This site on a bacterial DUF433 domain-containing protein poses a mixed chemical problem. A binder has to cover a tryptophan and several aliphatic side chains while accommodating the glutamates, arginines and histidines among them, and burying a charge without a partner is costly. All structures and changes in binding here are computed, not measured.

Target sequence: MSTDKTKAKSWVQTSAGVCGGEPCIRNTRHTVSGLVEWKKLGLSDDRILEHHPDLTLADLEVAWAYYASHREDIERALQDLEDI

Starting minibinder, 94 residues: QTLKELLDELKDAEEDKDFDQLEKAAKEALEIIKEDAGSDPELKFIYEKAEKILKKIKRSKKKLKKSKSKYAERIYDRLVDRFPAVIVIYIELQ

The predicted pose of the binder on its target:
Amino acid sequence: MSTDKTKAKSWVQTSAGVCGGEPCIRNTRHTVSGLVEWKKLGLSDDRILEHHPDLTLADLEVAWAYYASHREDIERALQDLEDI
Amino acid sequence: QTLKELLDELKDAEEDKDFDQLEKAAKEALEIIKEDAGSDPELKFIYEKAEKILKKIKRSKKKLKKSKSKYAERIYDRLVDRFPAVIVIYIELQ
């Protein structure tokens, strides 16, 4: 399978009309920060997938990779929700 | 109505951007959790967490209607997504 930078770019999207500008998985409403929050609440990947039927394990792996490379941005988004 | 059915309603309401339906389904889920929790300390803690999130959702909805800013919209969307996550945790502890 070729490594396609366009595929990785389209996998995490920022769209003001969809996710309020937060990074989200493909054209879904599932933000990376939201998925990270589910994981931080203690849910396994399998349980997260059960409650996100439009996502696959590959989608979660992309979300976790994005979080690892953009940790400060994602943590800031989560902290903003806690401060409300 | 069961918590699992209410989770489906919450997800449908979020997808359809039907915020009144979402708030209604969230209140129903919270009432079920309150009755089920009884005196169990762990379940009461989760109930209080869910109740706090619902209060934040209601407050955020009012701010969004007033300002209509992208920031207010983002905060509301994030809070709405958080509530089902807590309900799922509650179900897993059953």

The binder's helix 4 makes most of the initial contacts, running from target I84 and L81 past W38 to R47. All swaps are in the binder, and each variant is built on the best design so far, called the reference.

### Variant 1: R78F, L79S

Swapped into the starting design, R78F and L79S impair predicted binding. In helix 4, R78 pairs with target E22 and hydrogen-bonds to S33, and both original residues lean on target L81. The variant cannot be placed reliably, so blaming the loss of these contacts is an inference. Neither swap is kept.

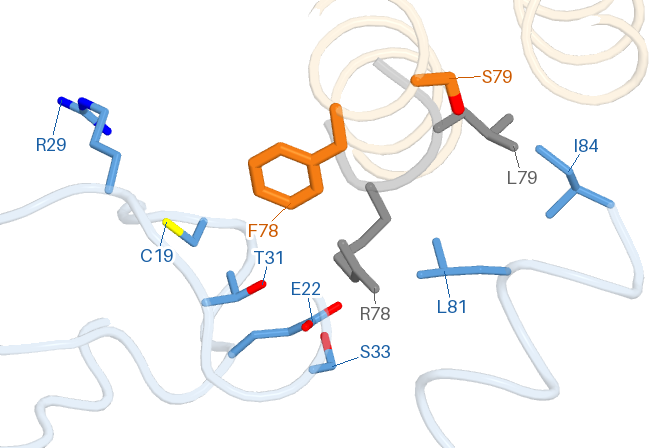
R78F and L79S near target E22, S33 and L81, with old side chains gray, new ones orange and target residues blue. Here and below, any dashes link polar atoms that lie close in one sampled model; some don't hold up in repeat predictions, and the text doesn't count them.

### Variant 2: D12K

The D12K variant outperforms the reference in predicted binding and replaces it. Neither side chain at this helix 1 position steadily touches the target, so the contacts don't explain the gain.

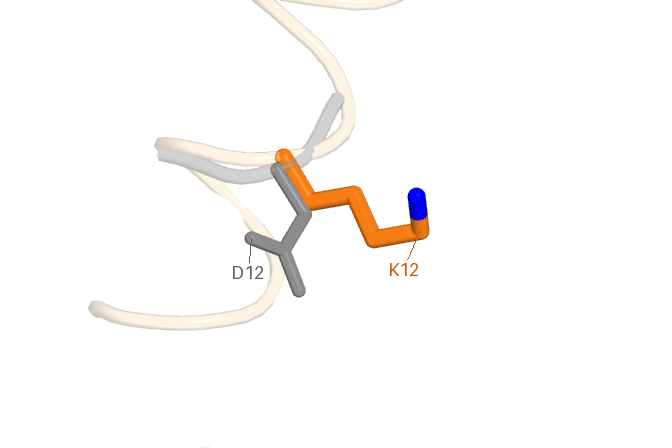
D12K, with the old binder laid onto the new pose and no target residue close enough to draw.

### Variant 3: K17Q

The loop swap K17Q leaves predicted binding about as is and is dropped. Glutamine removes a positive charge near target R29 but adds no steady contact, suggesting that this repulsion costs little.

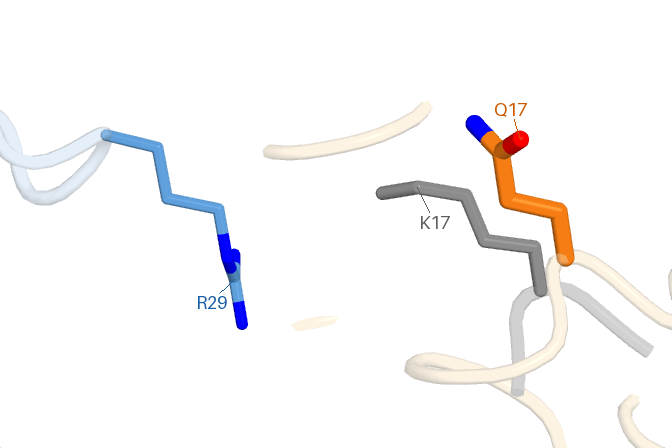
K17Q near target R29.

### Variant 4: L79M, A85E

Introduced into helix 4, L79M and A85E impair modelled binding, so the reference stands. L79 normally rests on target L81, and A85 on target W38. The variant has no trustworthy pose, but a larger, charged residue may fit poorly against the tryptophan.

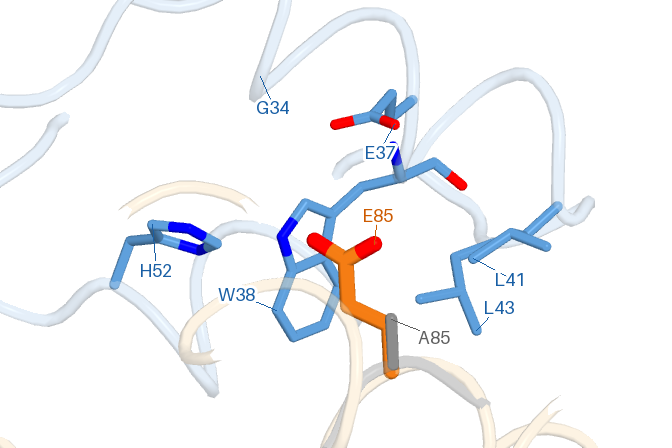
A85E near target E37, W38 and L41, with the variant laid onto the earlier design's pose.

### Variant 5: K56I, A85I

The K56I/A85I variant is predicted to underperform the reference by a wide margin and is discarded. Isoleucine cannot reproduce the hydrogen bonds from K56, in helix 3, to the backbone of target E82 and I84. At binder position 85 it may also crowd target W38. With the placement uncertain, either could be responsible.

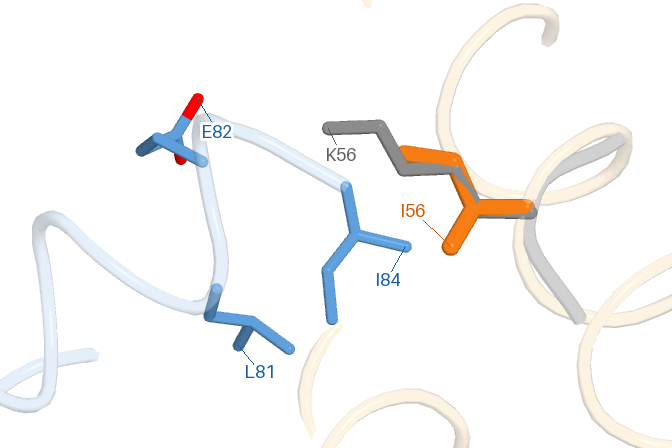
K56I near target L81, E82 and I84, with the variant laid onto the earlier design's pose.

### Variant 6: R59V, D81F

R59V in helix 3 and D81F in helix 4 weaken predicted binding and are not kept. R59 only grazes target I84, as D81 does target G34, W38 and H52. Phenylalanine may be too bulky there, though no dependable pose shows it.

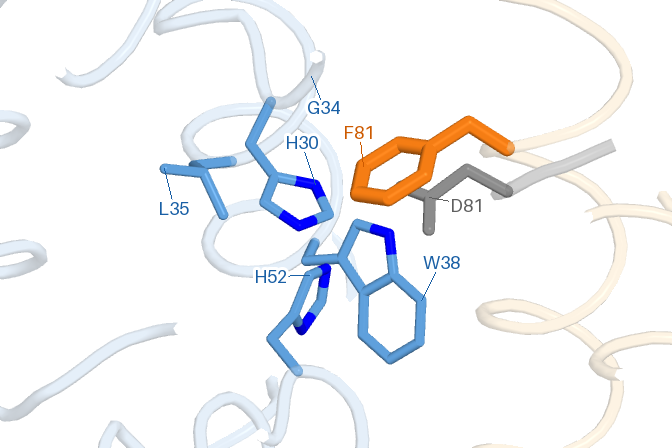
D81F near target G34, W38 and H52.

### Variant 7: I75V, L79F

Placed in helix 4, I75V and L79F do not appreciably alter predicted binding, and the reference stays. V75 still meets target I84, while F79 reaches target L81 and I84. Binder P84 gains contact with target W38, but binder K56 loses contacts with target E82 and I84, so the changes may cancel.

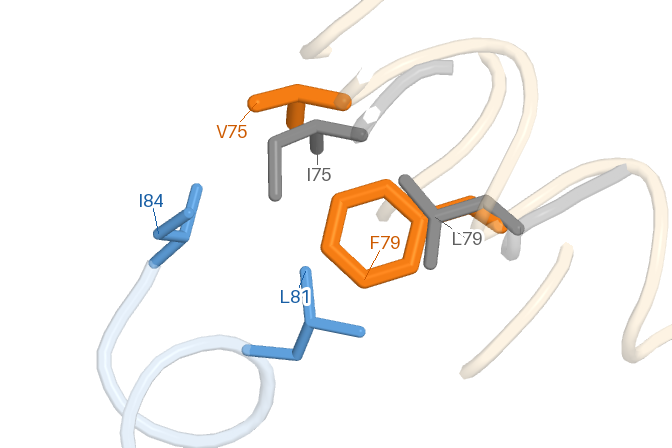
I75V and L79F beside target L81 and I84.

### Variant 8: K17M, E92D

The K17M/E92D variant beats the reference in modelled binding and takes its place. The shorter D92 in helix 4 keeps the salt bridge to target R47, and M17 removes the charge near target R29. Binder R74 gains a bridge to target E22, while binder D81 and P84 engage target W38. Since K17Q changed little, charge removal alone seems an unlikely explanation.

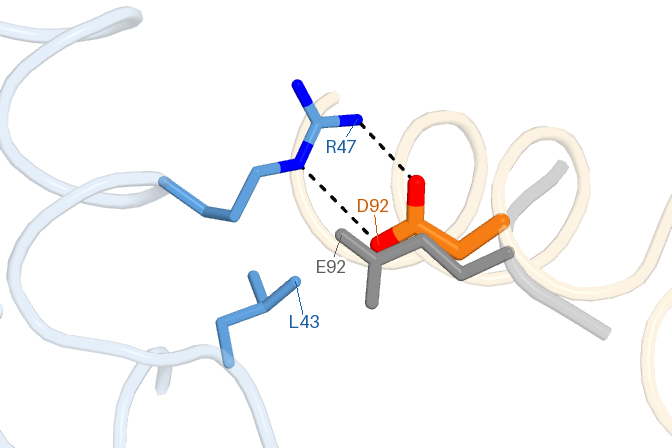
E92D beside target L43 and R47.

### Variant 9: K11L, R82S

K11L in helix 1 and R82S in helix 4 weaken computed binding and are dropped. Binder L11 and L7 settle against target H51, while position 82 trades a salt bridge to target E82 for a hydrogen bond to target E37. Serine may be too small a replacement, but its effect isn't isolated.

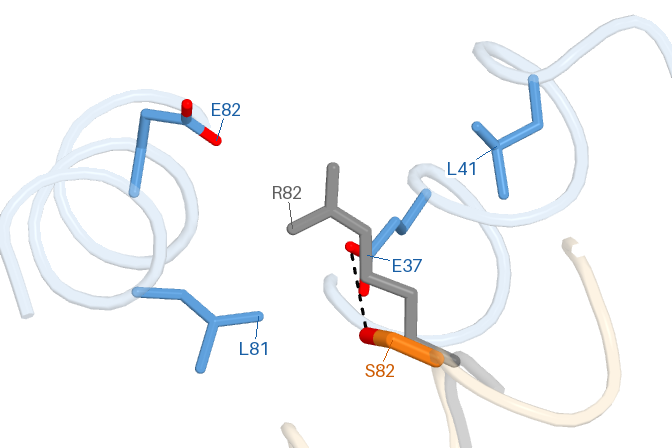
R82S near target E37, L81 and E82.

### Variant 10: S60F, P84L

Swapped into the reference, S60F and P84L greatly boost predicted binding, and both carry forward. In helix 3, F60 covers target I84, where serine made no lasting contact. Binder L84 touches target W38 less than proline did, but restores a backbone NH that may steady helix 4. Binder D77 also gains a salt bridge to target R29. Neither swap can take sole credit.

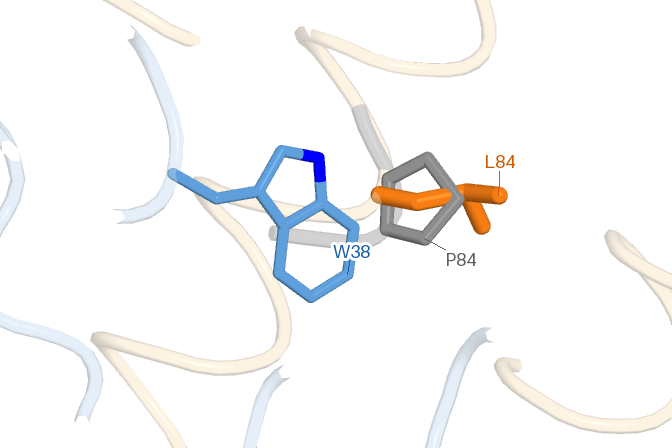
P84L beside target W38.

### Variant 11: F60W, R78E

The F60W/R78E variant parallels the reference in predicted binding and is not adopted. W60 still covers target I84. E78 stays against target L81 but lacks arginine's hydrogen bond to target S33, and binder R82 loses its bridges to target E37 and E82. Those links may be dispensable, or offset by new contacts from binder R74 and I75.

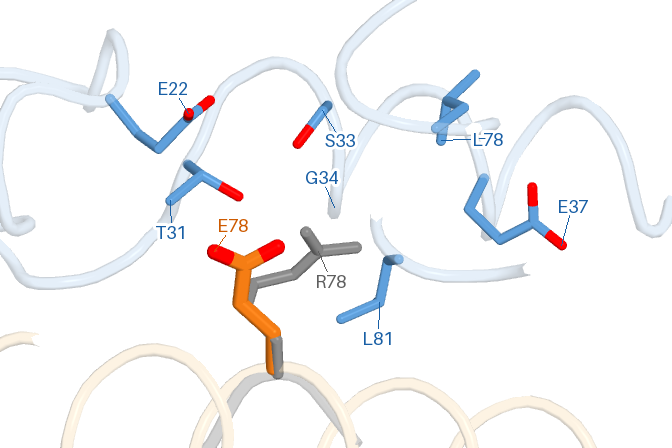
R78E near target E22, S33, E37 and L81.

### Variant 12: L79R, A85M

The helix 4 swaps L79R and A85M sharply weaken predicted binding and are discarded. No convincing complex emerges. Plausibly, arginine brings charge against the nonpolar target L81, while methionine overfills the space beside target W38.

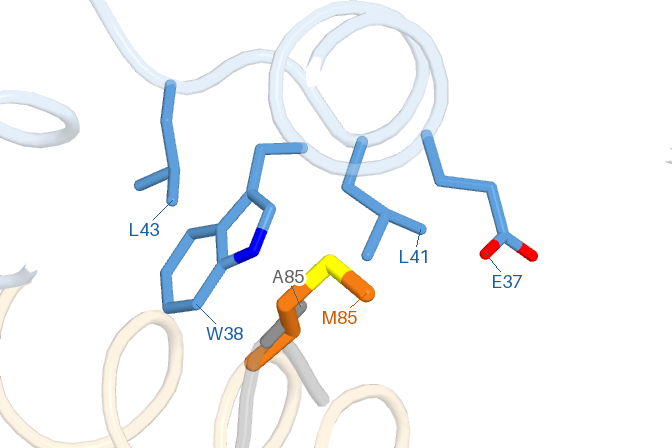
A85M near target E37, W38, L41 and L43.

### Variant 13: L84H, A85R

Added to the reference, L84H and A85R severely impair modelled binding and are rejected. Yet H84 lies against target W38, and R85 reaches beyond alanine's W38 contact to target G34, L41 and E37, forming a salt bridge with the last. Binder K11 meanwhile loses hold of target H51. Burying arginine may cost more than the added contacts repay.

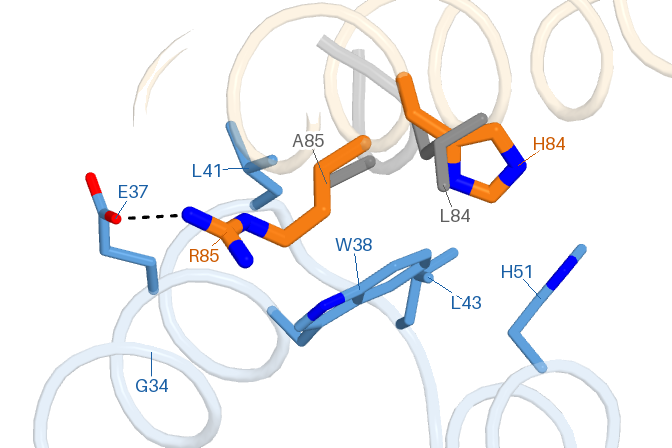
L84H and A85R near target G34, E37, W38 and L41.

### Variant 14: L79M, D81V

The L79M/D81V variant falls far short in predicted binding, so the reference holds. M79 keeps contact with target L81. V81 still touches target W38 but cannot hydrogen-bond to it as aspartate does. That loss is a plausible cause, although L79M has now appeared in two losing pairs.

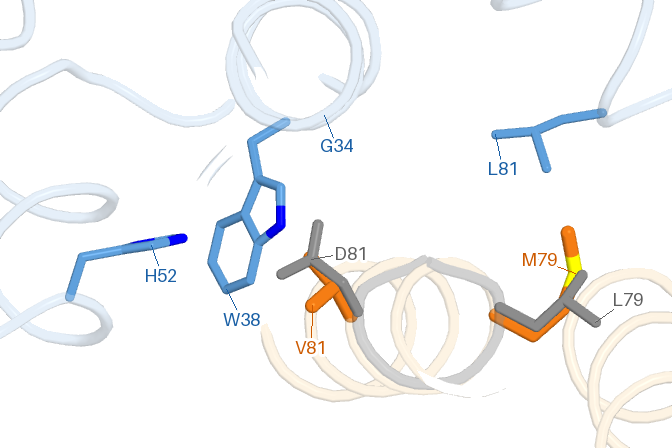
L79M and D81V near target G34, W38, H52 and L81.

### Variant 15: F60W, R82L

The interface swaps F60W and R82L leave expected binding roughly unchanged and are not kept. W60 again meets target I84. L82 gives up the bridges to target E37 and E82 but still leans on E37, while binder D81 gains hydrogen bonds to target W38 and H52. Alongside R82S, this hints that bulk matters more than charge here.

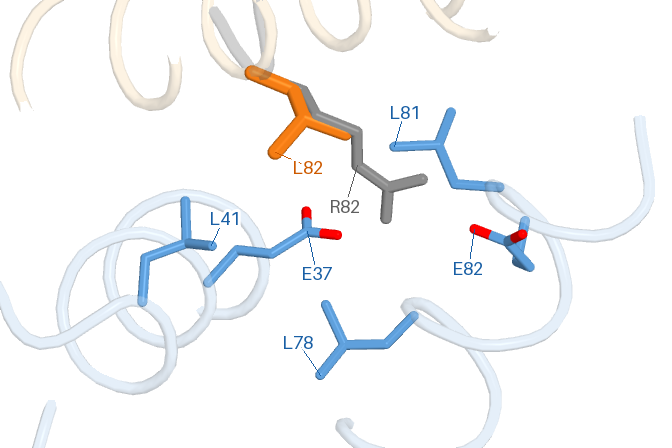
R82L near target E37, L41, L81 and E82.

### Variant 16: L7V, K11M

Introduced into helix 1, L7V and K11M make little difference to predicted binding, and the reference stays. Position 7 only brushes target H51 either way, and M11 keeps lysine's contact with that histidine without its hydrogen bond. A new bond from binder D81 to target H52 may compensate.

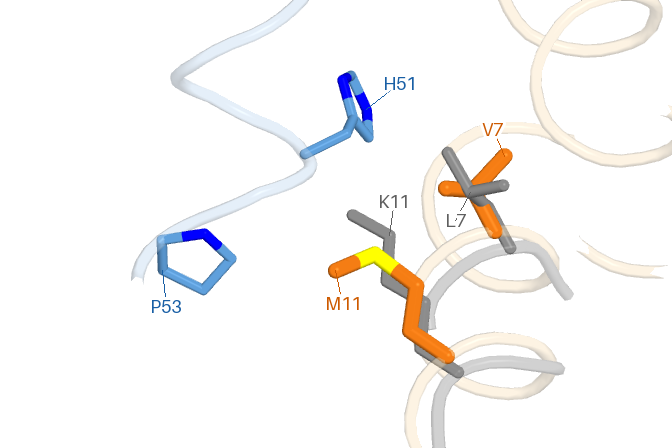
L7V and K11M near target H51 and P53.

### Variant 17: R74F, I89V

The R74F/I89V variant outperforms the reference in predicted binding and is kept. In helix 4, R74 touches target C19 and pairs with E22, whereas F74 spreads across target C19, G20, E22 and T31. V89 adds target L41 to isoleucine's contact with L43. Broader packing at either position may outweigh the lost salt bridge.

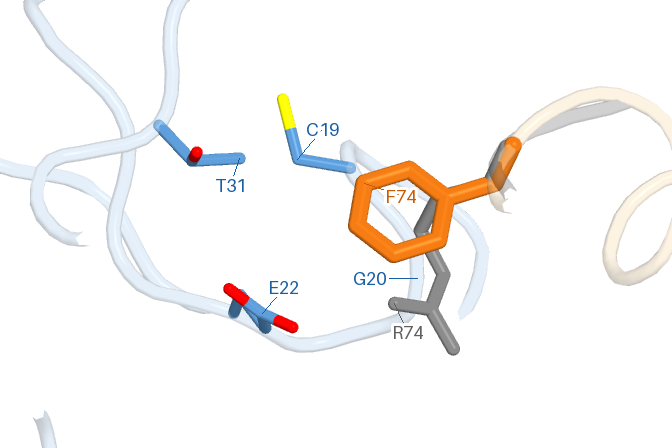
R74F beside target C19, G20, E22 and T31.

### What the target wants

Variant 17 is the best design overall, carrying D12K, K17M, S60F, R74F, P84L, I89V and E92D. Its interface is modelled with confidence, and it is predicted to bind far better than the start.

Final sequence: QTLKELLDELKKAEEDMDFDQLEKAAKEALEIIKEDAGSDPELKFIYEKAEKILKKIKRFKKKLKKSKSKYAEFIYDRLVDRFLAVIVVYIDLQ

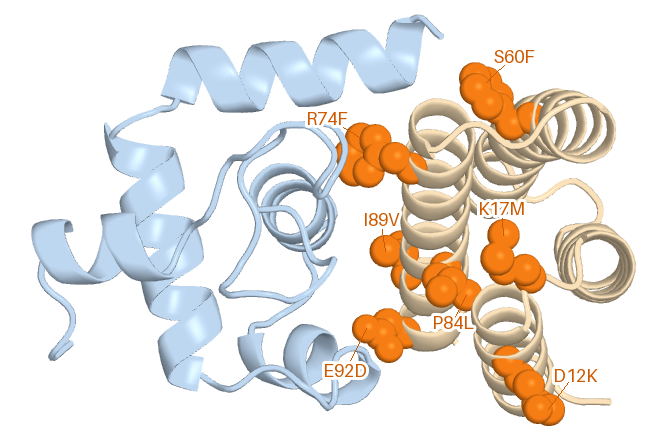
The final complex, with the target pale blue, the binder pale orange and side chains that differ from the start as orange spheres.

The predictions favor nonpolar coverage along the binder's helix 4, supported by helix 3. That means an aromatic at binder position 60 and hydrophobic residues at 75 and 79 around target L81 and I84. It also means phenylalanine at 74 against the target's C19 loop, and valines at 88 and 89 near target L43.

Among polar contacts, they favor binder D81 hydrogen-bonding to target W38, and the best design retains binder K56 at the backbone of target E82 and acids at 77 and 92 facing target R29 and R47. Binder positions 78 and 82 appear to tolerate losing their positive charge in some combinations.

Since most swaps came in pairs, these preferences are inferences. The predictions argue against serine or arginine at binder position 79 and hydrophobic replacements at 81. Most consistently, they favor keeping alanine at 85 against target W38, because every variant with a larger residue there fares worse.